# Fitting a helical minibinder to a Moraxella phage integrase protein

The binder covers a mostly helical surface of a phage integrase central domain-containing protein from Moraxella caprae. Tyrosines and isoleucines form a patch for packing, bordered by arginine, lysine and acidic side chains.

Target sequence: MDPLENRDAQKQNELIKRANTLNHFIDEWQTIQHAKNLAPDTYRKQNDNTARIRKSLGHLQITDISPATIIEFVNDIQKTRIYKGIEVKGVLKSILQIAVSRRIINHNPASDLTGTYT

The starting 71-residue minibinder: SELEELKKLAAAVLEAYLFLKSAIENDPGMSEEEKKKAKAELLKIALAIFGEIEKAEDKAEAEEKRRKGLN

Predicted structure:
């Protein structure tokens, strides 16, 4: 096997892994939002919410994000400001829906989070 | 304190949101599509109110830290 061909296969595998991180889908979601010409305050709120998601979950492969992962994340956010749980969960669900549409996952793990708020 | 009062306000707004959401969900006179639309509008209103509370909480927290940080 040609060593150059093996190095190219490794680079392509790394690109596929990066394409399937939550950070990649956050970037795509933000591109979609920017095309909508939303108010500046709306973008400020979106940036705060996505920064929270990136910090905690952004490095994960999209397929590793389970309902339990999301519940733990949302509950941790709610400890400081209870209303942020609603907002962050909604943004995260919208981001994960892109991965569903791309058939990276077959089901949105944020859809069944009935226990984050009663 | 101002921060304590803001947290009480946030809790009251959340309670009102959950109450109204439940009232929509349990309204026998609404179709499922009408419930979905009404809940979406309720959420928009709640998020707008929480956005203003968050700004006020950020200011109150920064003021409290500045007063403590003088030491």

Binder helix 1 lays A10, L14 and Y17 against the target's nonpolar patch. Helix 2 sets F50 on target Y83 and offers E54, E57, D58 and E61 to target R81. All structures and binding outcomes here are computational estimates, and none has been measured.

## The acidic face of helix 2 and its surroundings

Trial 1 makes L18H/E54D in the binder. L18 grazes target T118, while E54 forms salt bridges with target R81 and K84, rests on Y83 and lies near the acidic D48 and E87. Computed binding goes down sharply, and the variant cannot be placed reliably. The shorter acid or the more polar histidine could be responsible.

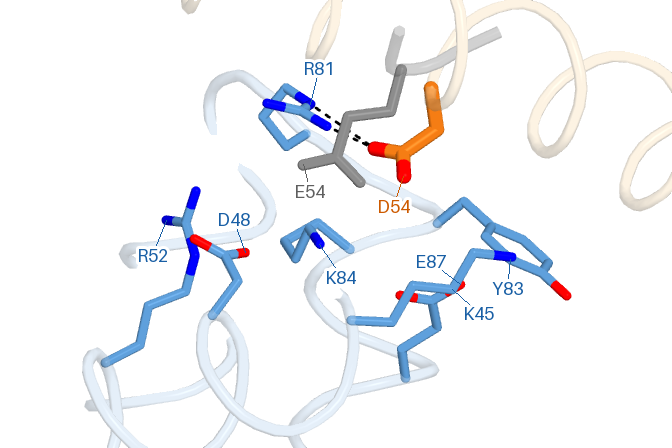
E54D, with the old side chain in gray, the new one in orange, and target residues including R81, Y83 and K84 in blue. These views use one predicted model apiece and draw its polar contacts as dashes; the discussion ignores those that don't recur across predictions.

Trial 2, again from the start, is K7Q/G51S/E57F. Binder K7 and G51 lightly touch target T80 and K45, respectively; E57 lies against R81 and Y83, with a salt bridge to the first and a hydrogen bond to the second. The variant comes out far behind in the prediction, with no dependable pose. Phenylalanine can make neither polar bond, which may contribute.

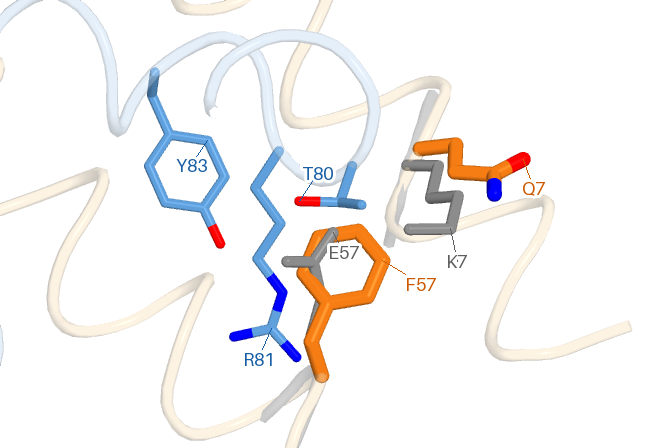
E57F and K7Q overlaid on the earlier pose, beside target T80, R81 and Y83.

In trial 3, L47H/E54D changes a leucine resting against target E87 and the glutamate bridging R81 and K84. The pair is expected to hurt badly. No clear arrangement emerges, so contacts cannot tell us which mutation matters.

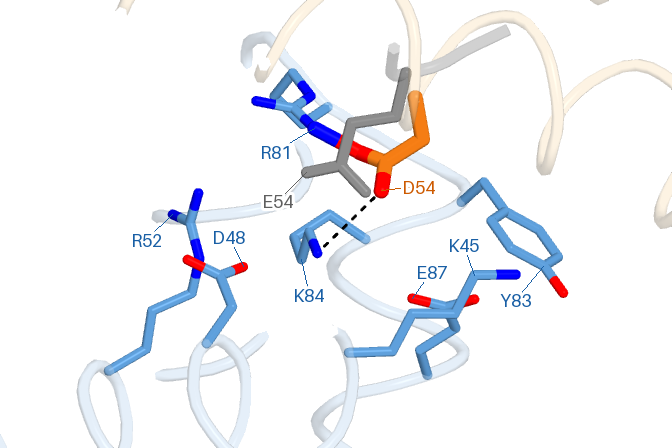
E54D among target R81, Y83, K84 and E87.

Trial 4 combines K21R/E54D/E57F. Binder K21 has no consistent partner, whereas both glutamates pair with target R81. This is expected to be a much weaker binder, and its placement is uncertain. Altering two partners of R81 together may be costly. The starting sequence remains the best design so far.

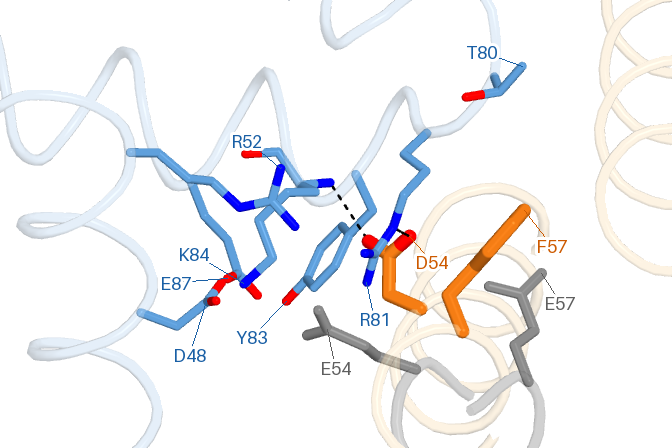
E54D and E57F near target R81, Y83 and K84.

## The nonpolar patch and its polar rim

Trial 5 introduces L14Y/L47D/G51S. Binder L14 sits against target I82 and Y117, L47 leans on E87, and G51 just reaches K45. The variant comes out far ahead in the prediction and becomes the best design so far, carrying all three mutations forward.

Y14 keeps the leucine's partners and adds target I86. D47 hydrogen-bonds to target Y83, despite the like charge of nearby E87, and S51 hydrogen-bonds to target D41 and R44. Elsewhere, binder K21 gains a hydrogen bond to the T118 backbone, A46 meets Y83, and K55 settles against R44. The packing by binder A10 and Y17 is lost, as is the bridge from E54 to target R81. Plausibly the larger ring covers the patch better while the small polar groups anchor helix 2, but no single mutation can take the credit.

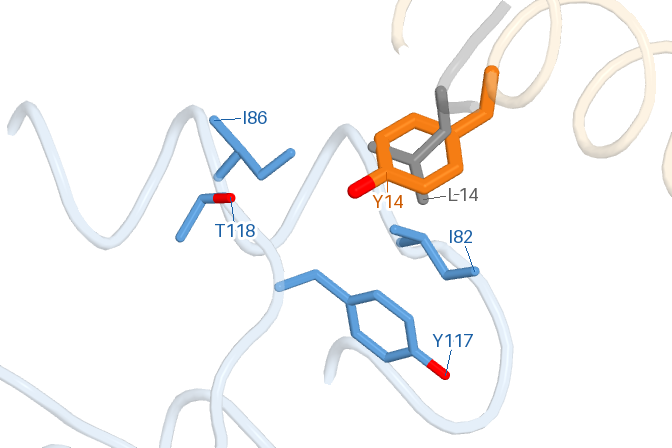
L14Y with target I82, I86, Y117 and T118.

Trial 6 applies Y14I/K21Y/D58W to this design. Y14 covers the nonpolar patch, K21 bonds to the target's T118 backbone, and D58 pairs with target R81. Computed binding drops steeply, leaving no trustworthy pose. The cost may be shared, since isoleucine covers less surface and neither new aromatic keeps the charge it replaces.

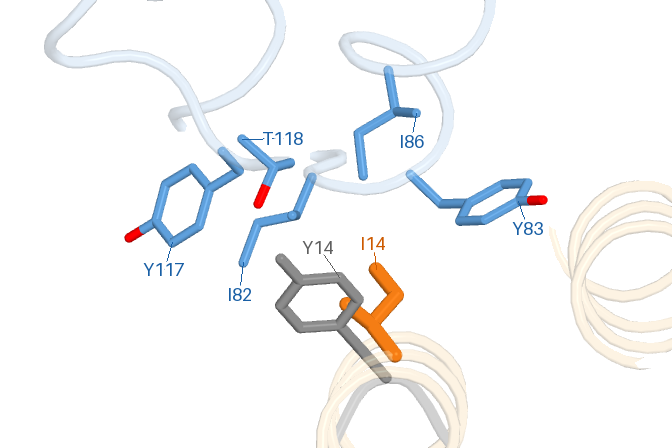
Y14I overlaid on the earlier pose, near target I82, I86 and Y117.

Trial 7 is A46Q/D47N/E61D. Binder A46 and D47 both contact target Y83, and E61 bridges to R81. These mutations are expected to hurt greatly, and the binder's position is unresolved. Glutamine might crowd Y83, asparagine might alter the hydrogen bond, or aspartate might fall short of R81.

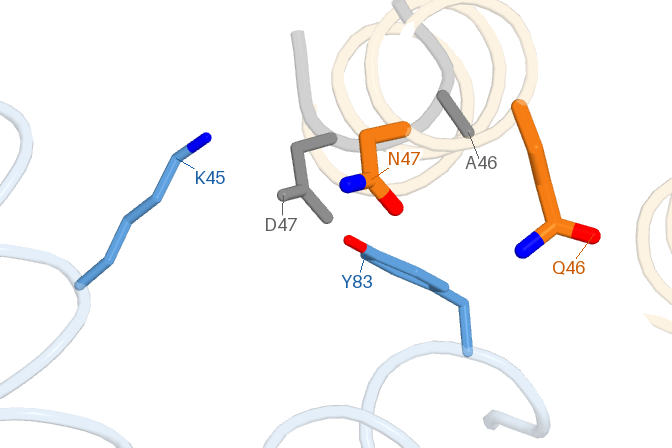
D47N and A46Q beside target K45 and Y83.

With Y14L/S51K/K55A, trial 8 changes the ring on the patch, the serine bonded to target D41 and R44, and the lysine lying against R44. It falls far behind in the prediction, without a settled pose. Besides the lost ring, a long cation at binder position 51 may sit poorly beside R44.

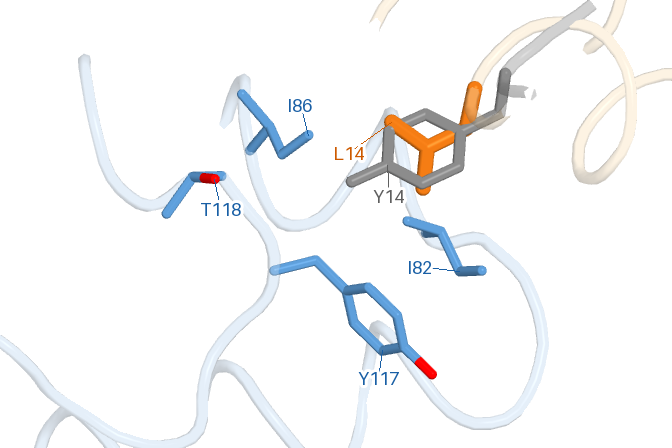
Y14L overlaid on the earlier pose, with target I82, I86 and Y117.

Trial 9 makes Y17F/E54R/E61D. Binder Y17 only brushes target T118, E54 pairs with K84 close to E87, and E61 pairs with R81. A much weaker binder is expected, and no reliable complex emerges. Arginine at 54 could complement target E87, but repulsion from K84 and R81 may outweigh that.

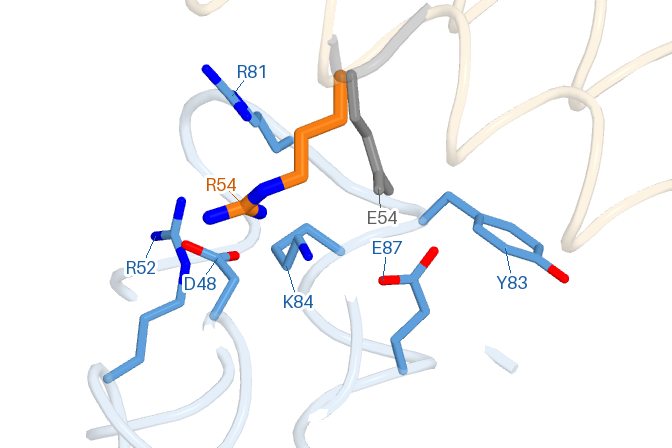
E54R overlaid on the earlier pose, among target R81, K84 and E87.

In trial 10, Y14R/F50D/E57F replaces the tyrosine on the patch, the phenylalanine on target Y83, and a glutamate paired with R81. Computed binding goes far down, with no clear placement. Putting charges at two packing positions probably carries a heavy cost in stripping away their water.

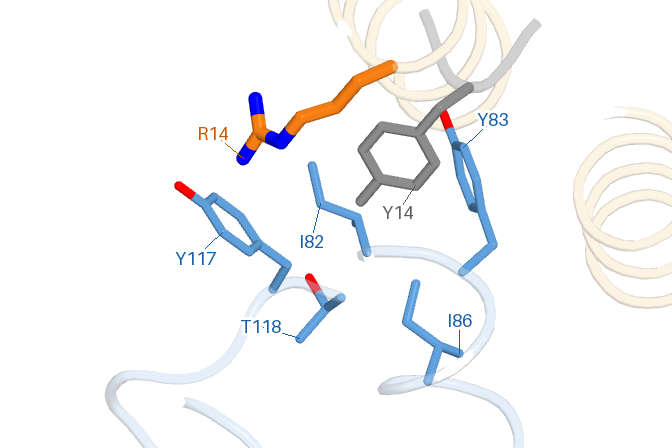
Y14R near target I82, Y83, I86 and Y117.

## Around the target's R81 and T118 loops

Trial 11 pairs K21R/E57F. Binder K21 bonds to the target's T118 backbone, and E57 lies along R81 in a salt bridge. The variant comes out far behind in the prediction. R21 only skims T118, and F57 still touches R81 but cannot pair with its charge. Binder E54 gains a salt bridge and a backbone hydrogen bond with R81, while A46 leaves Y83 and S51 loses its bonds to D41 and R44. This suggests that helix 2 shifts at the expense of its other anchors.

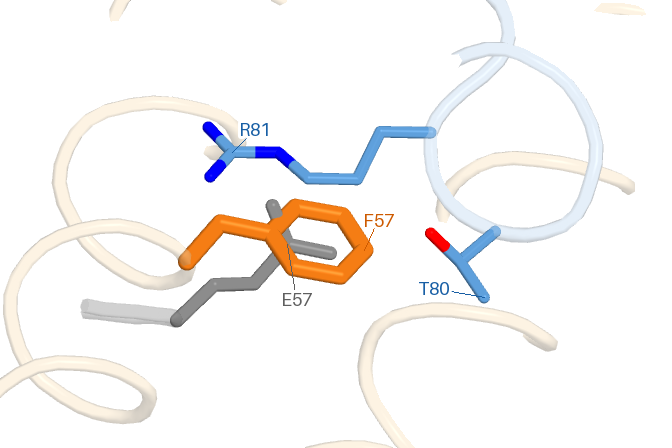
E57F beside target T80 and R81.

Trial 12, Y14L/K55D, alters the tyrosine covering target I82, I86 and Y117 and the lysine against the like-charged R44. It is expected to hurt severely, and the pose is undetermined. An acid might seem suited to R44, but any benefit may be outweighed by lost packing from the ring or the long lysine chain.

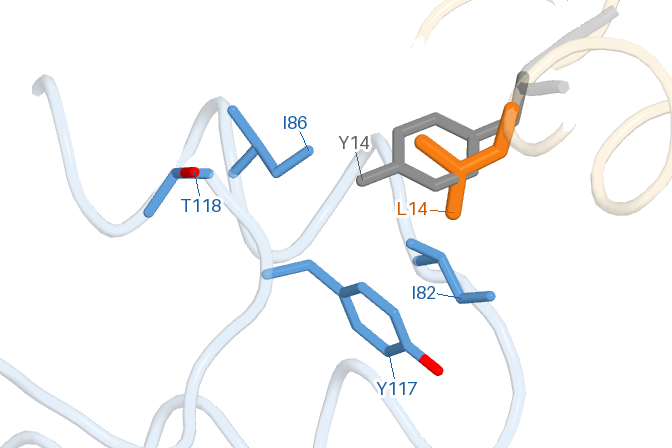
Y14L with target I82, I86, Y117 and T118.

Trial 13 tests Y14L/S51R/E57Y, at residues that respectively contact the target's patch, its D41 and R44, and its R81. Computed binding again goes down heavily, with no dependable arrangement. Three contact sites change together, so the loss cannot be pinned on one.

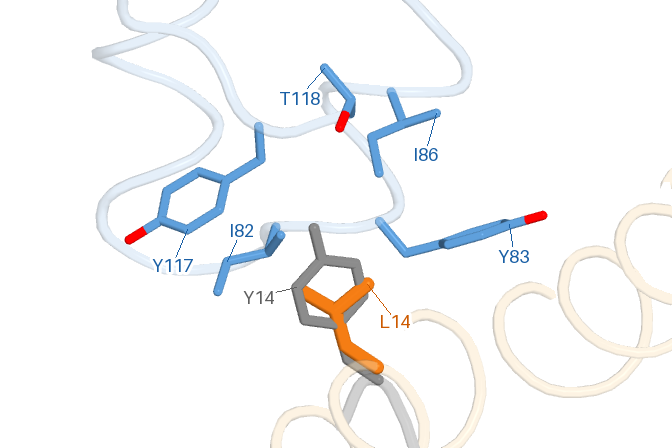
Y14L overlaid on the earlier pose, near target I82, Y83, I86 and Y117.

Trial 14 makes K21R/E54D, still on the design from trial 5. K21 bonds to the target's T118 backbone, and E54 pairs with K84 near E87. Computed binding goes up, and both mutations are kept in the new best design so far. R21 retains the backbone bond, D54 bridges both R81 and K84 while remaining near E87, and Y14 gains its own hydrogen bond to the T118 backbone.

The shorter acid may fit better between the two basic residues in this setting. Both mutations appeared in earlier variants that fell behind, so their value seems to depend on the surrounding sequence, and neither is isolated here.

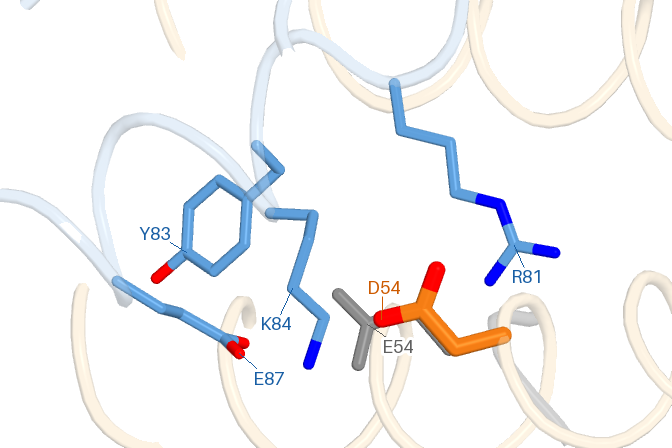
E54D with target R81, Y83, K84 and E87.

Trial 15 adds K7Q/E57F to that design. Binder K7 now hydrogen-bonds to the target's T80 backbone, near the like charge of R81, and E57 still pairs with R81. The variant is expected to be a weaker binder. Q7 hardly reaches T80, and F57 keeps only the packing against R81. The two lost polar bonds probably outweigh any relief from removing lysine's charge.

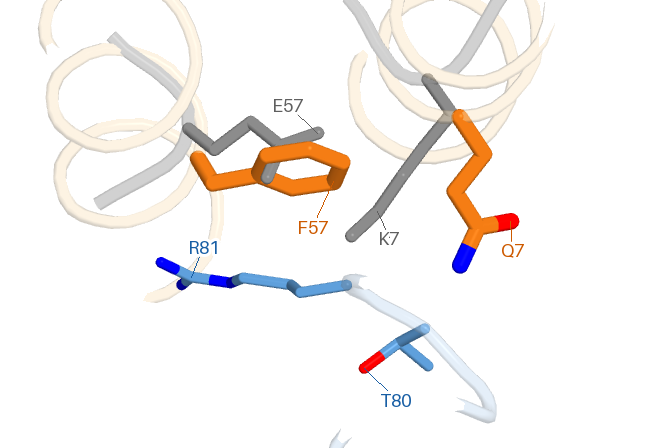
E57F and K7Q beside target T80 and R81.

Trial 16 is K7Q/E25Q/E57F, changing the same partners of target T80 and R81 along with binder E25, which makes no lasting contact. It comes out behind the best design so far in the prediction. Q7 and F57 lose the same bonds, Q25 finds no steady partner, and Y14 loses its bond to T118 for reasons the contacts do not explain. Neutralizing position 25 does not appear to rescue the pair.

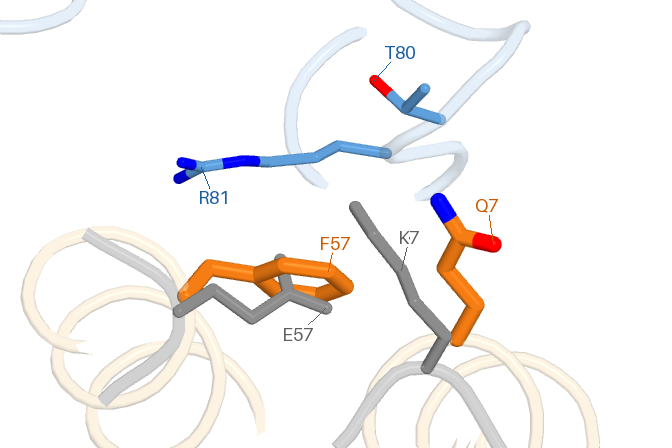
E57F and K7Q with target T80 and R81.

## The whole interface

The best design overall comes from trial 14. It carries L14Y/K21R/L47D/G51S/E54D, has a confidently modelled interface, and comes out far ahead of the start in the prediction.

Its sequence: SELEELKKLAAAVYEAYLFLRSAIENDPGMSEEEKKKAKAELLKIADAIFSEIDKAEDKAEAEEKRRKGLN

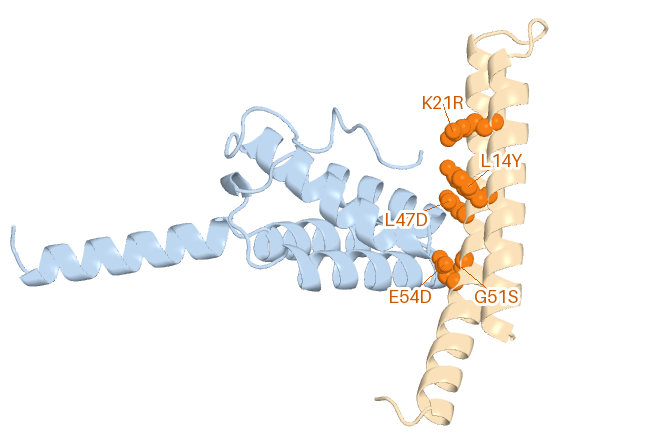
The final complex, with the target in pale blue, the binder in pale orange, and side chains that differ from the start as orange spheres.

On binder helix 1, the predictions favor tyrosine at 14, whose ring covers target I82 and Y117 while it also hydrogen-bonds to the T118 backbone. Long, basic hydrogen-bond donors at 7 and 21 reach the target backbone at T80 and T118.

On helix 2, they favor a small A46, a hydrogen-bonding D47 and an aromatic F50 around target Y83, with a compact S51 and a long K55 facing target D41 and R44. An acidic row of D54, E57, D58 and E61 engages target R81, with D54 also reaching K84.

Because mutations always came in groups, the warnings apply to combinations. The predictions disfavor those that replace the tyrosine at 14, put aromatics at 57 or 58, place a long cation at 51 or 54, or swap F50 or K55 for an acid. Overall, they favor keeping aromatic packing on the patch together with negative charge around target R81.